Student: Which surface of the target, a DUF721 domain-containing protein from Bacteroidota, does this nanobody cover?

The target sequence, possibly a single domain: MKRVNYIPVGELMKLFVKEYGLEPGLERTRIFNAWDKIVGQKYALMTTNKFFRDGKLFCSINSSAAKTQLFINREQIRKMINKELGEDLVTEIILK

The starting nanobody: QVQLVESGGGLVQAGDSLRVSCAGSGFTFSTWITGWFRQAPGKEREFVASIPDEDFTNYADSVRGRFTISRDNAESMMYLQMNSLKPEDTAVYYCAAQEFRSVFQTEPEDYRYWGQGTQVTVSS

A model of the two together, with the target as the first chain:
Amino acid sequence: MKRVNYIPVGELMKLFVKEYGLEPGLERTRIFNAWDKIVGQKYALMTTNKFFRDGKLFCSINSSAAKTQLFINREQIRKMINKELGEDLVTEIILK
Amino acid sequence: QVQLVESGGGLVQAGDSLRVSCAGSGFTFSTWITGWFRQAPGKEREFVASIPDEDFTNYADSVRGRFTISRDNAESMMYLQMNSLKPEDTAVYYCAAQEFRSVFQTEPEDYRYWGQGTQVTVSS
């Protein structure tokens, strides 16, 4: 007999991650991987440090030309990262 | 078989507008990056604009603010609206396509598939 209210397997995994306090580390890893994928290898290699807190993704960029290009596209990159993640985790990208 | 066909090129005067089109077939338009490159006589092919995703547009600095790229996934068409044309915009315009890898695929080597090109000539 099937229950009327199911929790999909993916949602159940989220509940387990949350229950055991693993959520922040997994989210940061997903966000950092999404950055590297979306901006591509060239810009990922120029990103010397990434930090995430309170919806803000901080990225240190070791080239001023790269920083300018990333800054021009900052909002579009943010939307693509959230699209890759499937949720609106990143509210702001801050380039250092 | 992936195919790209440009159209809409022509001769215009400086300050005019022109729209070029690219018809694509043999791939899923919405999951690929498509873009425009151009090649002036005696120069290397250079990036103009791309649509890595329907929510992302990228432009070379020389055309930003004057050119607008757009895409109709249902019709498998990509467009480049070129406003405020200058003589230095004179070139053969090529559309290009590749499976998506990142939003910054801006080098000719990033693209496997190309159209035959359409000539745009801007007289002073």

Tutor: Mostly helical surface, with hydrophobic I38, L70, I77 and M80 among polar residues such as N73, Q76 and K83. The binder meets it mainly through its CDR2 and CDR3 loops. Numbering runs sequentially along each chain, without an antibody scheme. Every structure and outcome here is predicted, and none comes from a binding measurement.

Student: What do R101Q and S102G do in CDR3?

Tutor: The design is more likely to bind, by the model, and becomes the parent sequence. Binder R101 grazes target K37, whereas Q101 grazes G40 and Q41. Position 102 stays lightly against target K37 through G40. Binder F100 gains target I38, and F104 trades V39 for Q69, while framework R64 leaves target I72. The loop may settle differently, but this design cannot apportion the credit.

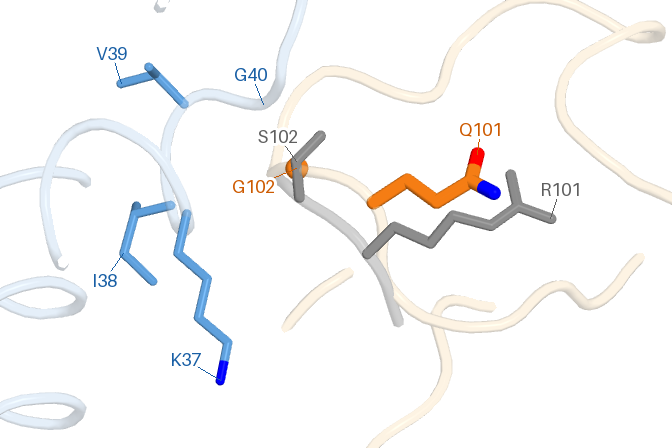
R101Q and S102G beside target K37 through G40, with old side chains gray, new ones orange and target residues blue. Dashes in these pictures mark polar contacts in a single prediction; the text counts only contacts that most of the models share.

Student: And F104V, also in CDR3?

Tutor: The model makes binding far less likely. The binder's phenylalanine ring rests against target Y43, Q69, L70, N73 and I77. With valine, no reliable placement emerges, probably because such a short side chain cannot span that patch.

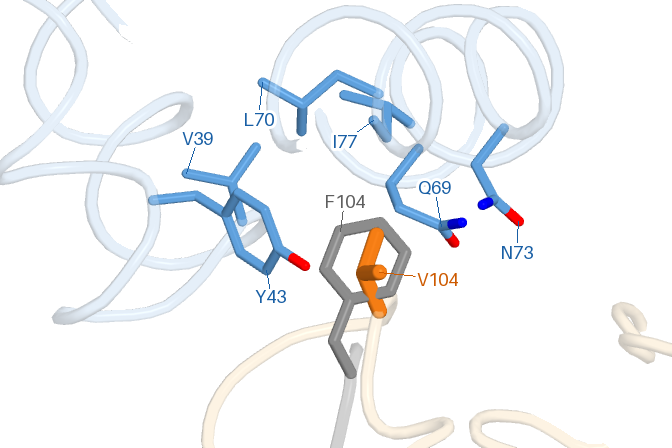
F104V with target Y43, Q69, L70, N73 and I77.

Student: What about D53N and F56L in CDR2?

Tutor: Predicted chances of binding fall sharply. Binder D53 lies against target M80 and forms a salt bridge with K83; neutral asparagine loses the bridge and only skims M80. Leucine keeps F56's contacts with target Q76 and M80 but misses N73 and I77. Binder P52 picks up M80, yet that apparently cannot compensate. Either mutation could be responsible.

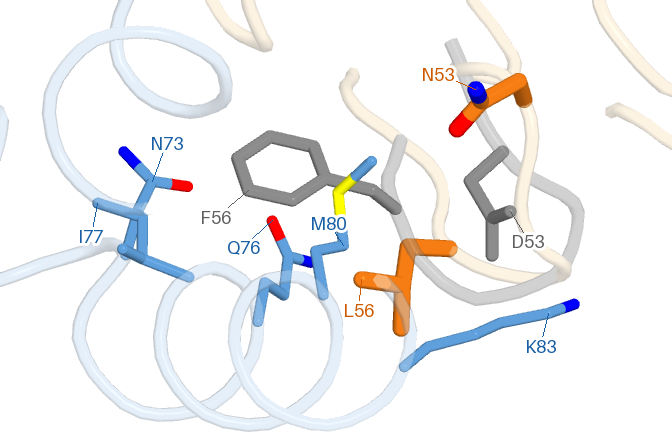
D53N and F56L with target N73, Q76, I77, M80 and K83.

Student: How do I33V and Q105L fare?

Tutor: This pair is more likely to bind, according to the model, and is carried forward. Neither position 33 in CDR1 nor 105 in CDR3 touches the target consistently, before or after. Binder D55 gains a salt bridge with target K83, so an indirect effect is plausible, though the contacts do not show how it arises.

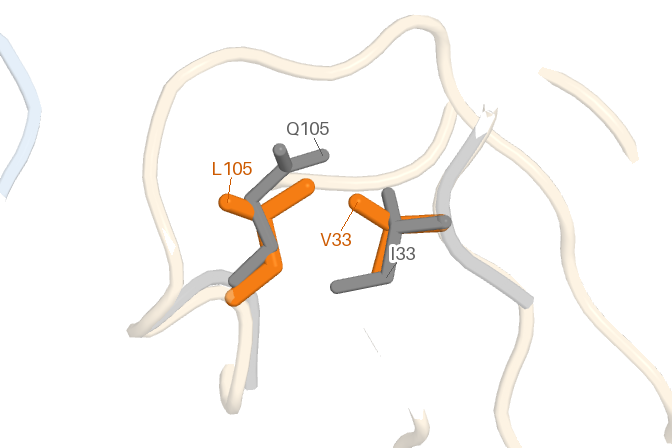
I33V and Q105L, with no target residue close enough to draw.

Student: What happens with G102S, restoring the starting serine?

Tutor: Binding becomes much less likely in the prediction. Serine brushes target K37 through G40 just as glycine does, but binder F100 loses K37 and I38, and F104 loses Q69. Framework R64 returns to target I72. Glycine, lacking a side chain, may permit a close approach or backbone bend that seats both rings.

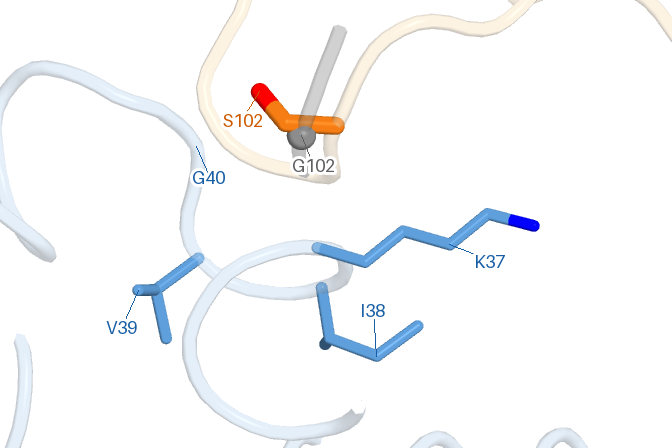
G102S beside target K37, I38, V39 and G40.

Student: And Q101R, restoring the arginine?

Tutor: By the model, that design is far less likely to bind. Glutamine makes only glancing contact with target G40 and Q41, yet with arginine the complex cannot be placed with confidence. Positive charge near target K37 might be unwelcome, but the starting design does dock with R101, so the contacts leave the size of the drop unexplained.

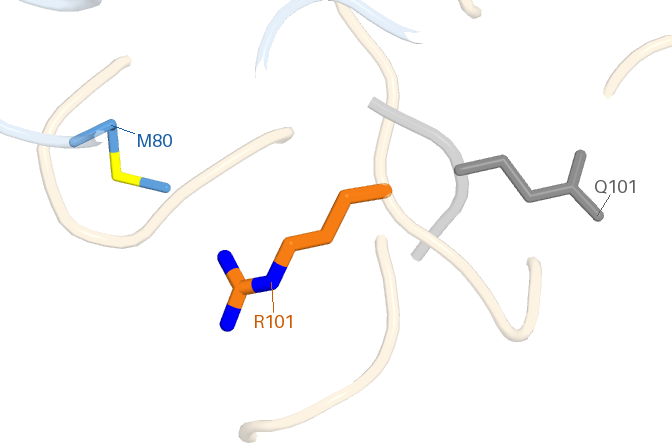
Q101R laid onto the earlier design's pose, with target M80.

Student: What do G102K and F104Y do together?

Tutor: They greatly lower the modelled likelihood of binding. No dependable arrangement remains to show new contacts. Lysine puts a long, charged chain where glycine skims target K37 through G40, and tyrosine adds a hydroxyl to the ring beside L70 and I77. The serine result makes position 102 a suspect, without clearing tyrosine.

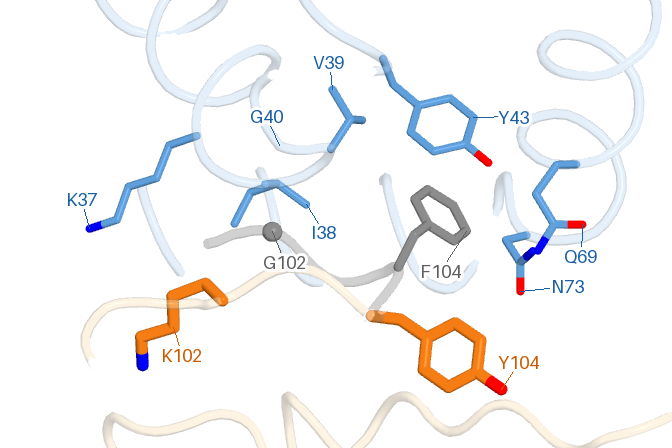
G102K and F104Y laid onto the earlier design's pose, with target K37 through G40, Y43, Q69 and N73.

Student: What if F104Y comes with T57Q in CDR2?

Tutor: That design is less likely to bind, by the model. Tyrosine keeps target Y43, Q69, L70 and N73, adding hydrogen bonds to N73 and the backbone of Q69, but loses I77. Glutamine gives up binder T57's backbone hydrogen bond to target Q76, and the bridge from binder D55 to K83 disappears. The new bonds seem not to repay those losses, whichever mutation causes them.

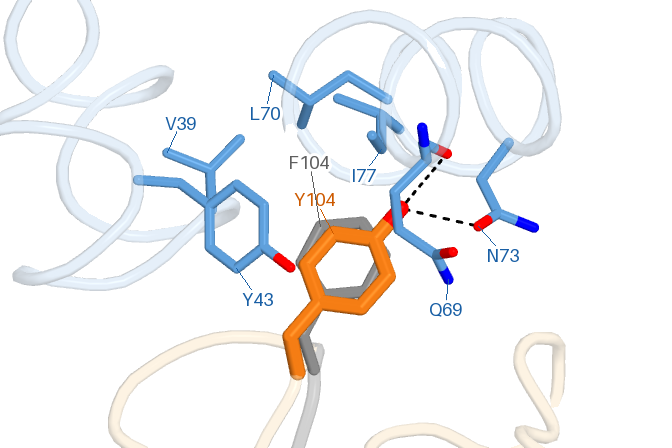
F104Y with target Y43, Q69, L70, N73 and I77.

Student: How about G102R with F104I?

Tutor: The predicted odds of binding drop steeply, and the model finds no convincing fit. Arginine may crowd target K37 through G40, while branched isoleucine lacks the flat face that phenylalanine presents to Y43 and its neighbors. Their effects cannot be separated here.

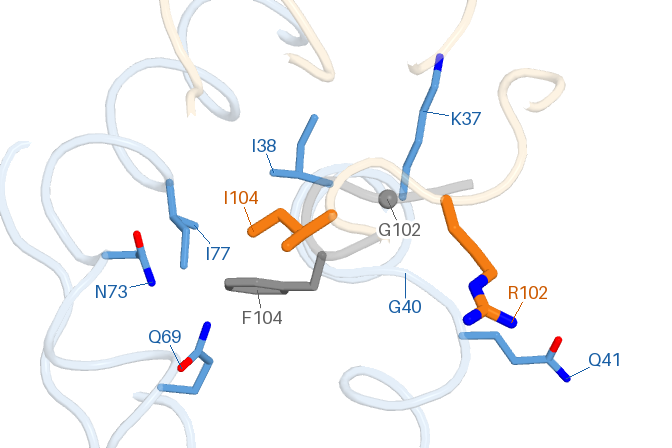
G102R and F104I laid onto the earlier design's pose, with target K37, I38, G40, Q69, N73 and I77.

Student: And G102R with T57M?

Tutor: Binding is far less likely here too, the model says. The binder's position is too uncertain to tell whether methionine preserves the backbone bond to target Q76. Replacing glycine 102 could suffice to explain the result, so we learn little about methionine.

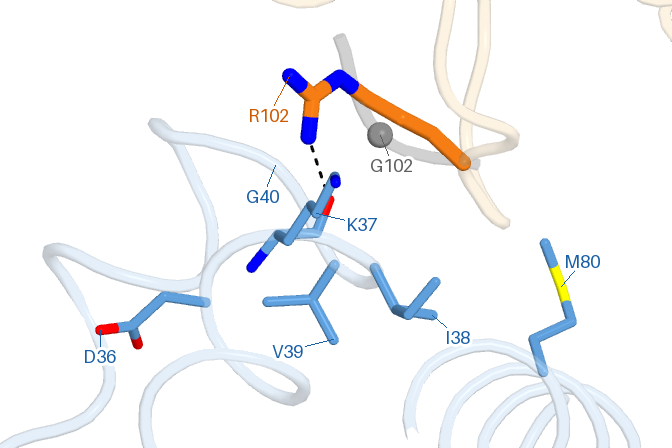
G102R near target D36 through G40 and M80.

Student: What does T57V do alone?

Tutor: The design is about as likely to bind as the parent sequence, by the model, and the parent stays. Valine resembles threonine in shape and retains the hydrogen bond to target Q76. That bond uses the binder's backbone, so threonine's hydroxyl appears dispensable.

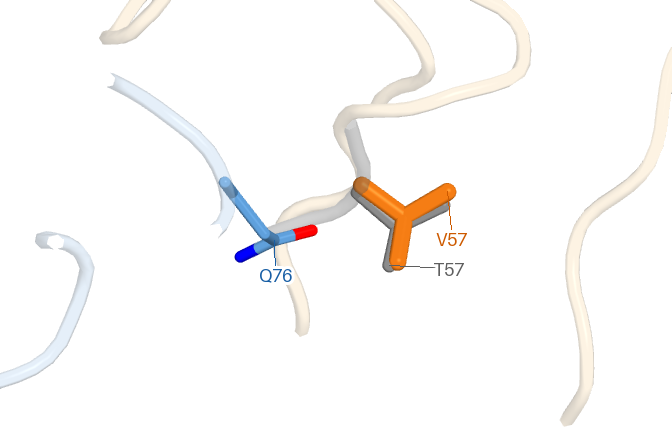
T57V beside target Q76.

Student: What comes of F56Y and F104S?

Tutor: A much lower chance of binding in the model, with no trustworthy docking. Small, polar serine removes the ring covering target L70 and I77, much as valine does. That could mask whatever tyrosine does at F56's site against target N73, Q76, I77 and M80.

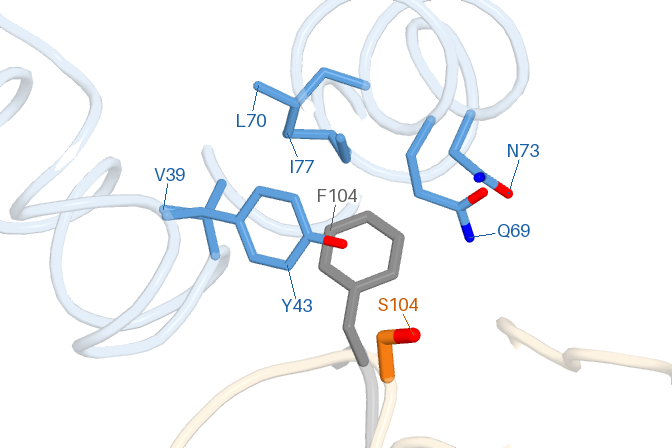
F104S laid onto the earlier design's pose, with target Y43, Q69, L70, N73 and I77.

Student: And G102P with F104W?

Tutor: The model rates this design far less likely to bind and settles on no clear placement. Proline constrains the backbone beside target K37 through G40, and tryptophan may be too bulky for phenylalanine's site between Y43 and I77. Either could disrupt CDR3.

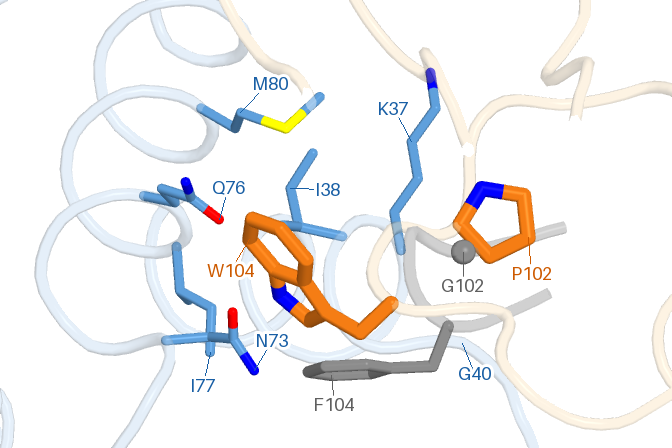
G102P and F104W with target K37, I38, G40, N73, Q76, I77 and M80.

Student: What about G102P by itself?

Tutor: Predicted binding is again far less likely. Glycine's light touch on target K37 through G40 gives way to an uncertain complex, so proline suffices and tryptophan's own effect stays unknown. As with serine, this suggests the loop needs glycine's small size or flexibility.

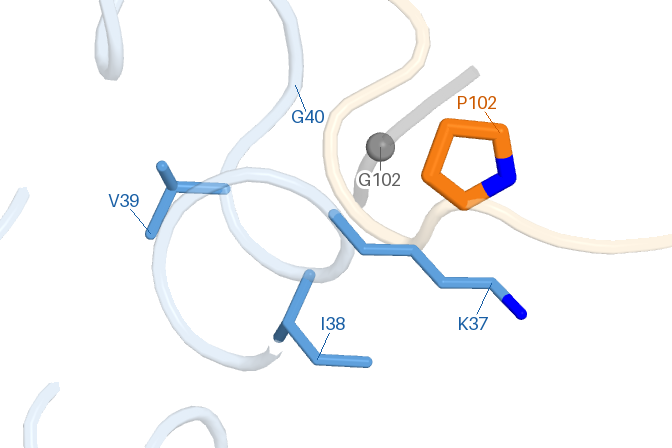
G102P beside target K37, I38, V39 and G40.

Student: How does T106L in CDR3 fare?

Tutor: It makes binding more likely, by the model, and joins the parent sequence. Threonine has no lasting contact with the target, while leucine just reaches Q69, which binder F104 also touches. The longer nonpolar chain may extend that patch, though so faint a contact hardly explains the gain.

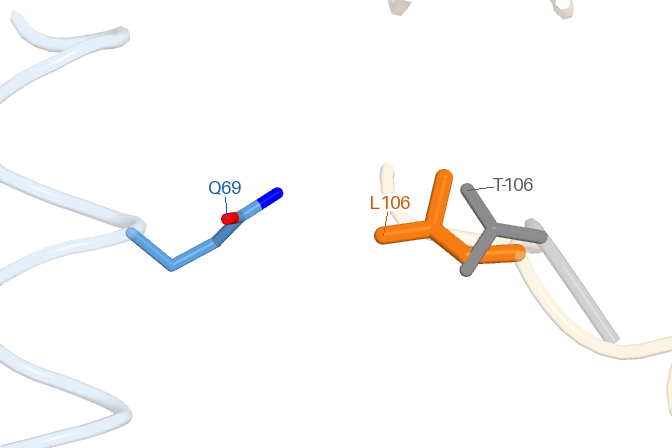
T106L beside target Q69.

Student: And F56L with F104I?

Tutor: The modelled prospect of binding falls a long way. Leucine keeps only target Q76, losing N73, I77 and M80. Isoleucine holds Y43, L70 and N73 but loses Q69 and I77. Binder T57's bond to Q76 also goes, as do F100's contacts with I38 and M80. Replacing both rings with smaller side chains seems to loosen the whole interface.

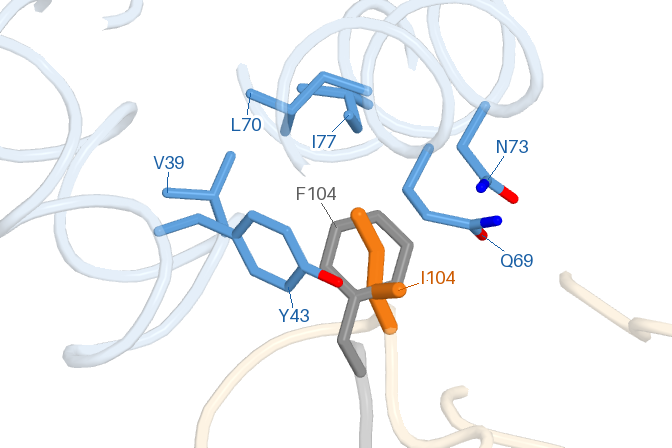
F104I with target Y43, Q69, L70, N73 and I77.

Student: Which design is best overall?

Tutor: The one carrying I33V, R101Q, S102G, Q105L and T106L. By the model, it is far more likely to bind than the start, and its interface is predicted with confidence.

Its sequence: QVQLVESGGGLVQAGDSLRVSCAGSGFTFSTWVTGWFRQAPGKEREFVASIPDEDFTNYADSVRGRFTISRDNAESMMYLQMNSLKPEDTAVYYCAAQEFQGVFLLEPEDYRYWGQGTQVTVSS

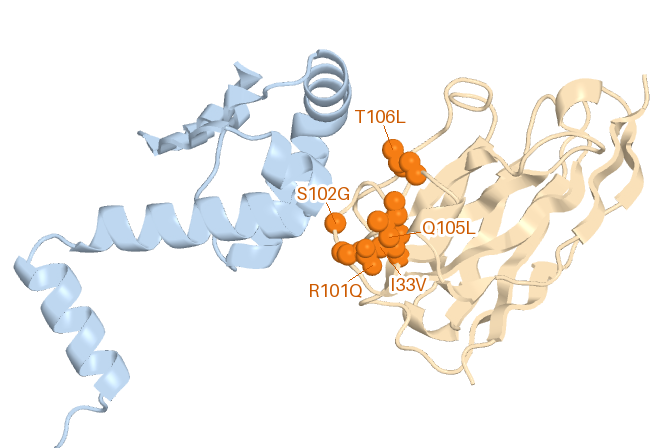
The whole final complex, with the target pale blue, the binder pale orange and side chains that differ from the start as orange spheres.

Student: So what does this target want from a binder?

Tutor: The predictions favor phenylalanines across its helical face: binder F104 against target Y43, Q69, L70, N73 and I77, F56 against N73, Q76, I77 and M80, and F100 against K37, I38 and M80. The evidence is clearest for F104; F56 changes only alongside other mutations, and F100 is never varied.

Around these rings, acidic binder D53 and D55 pair with target K83. Backbone hydrogen bonds link binder V103 to target I38, and position 57, threonine or valine alike, to Q76. The predictions also favor glycine at 102, glutamine at 101, leucine at 106, and V33 with L105 as a pair. They weigh against replacing G102, putting arginine at 101, shrinking F104, or giving up D53's charge and F56's ring together.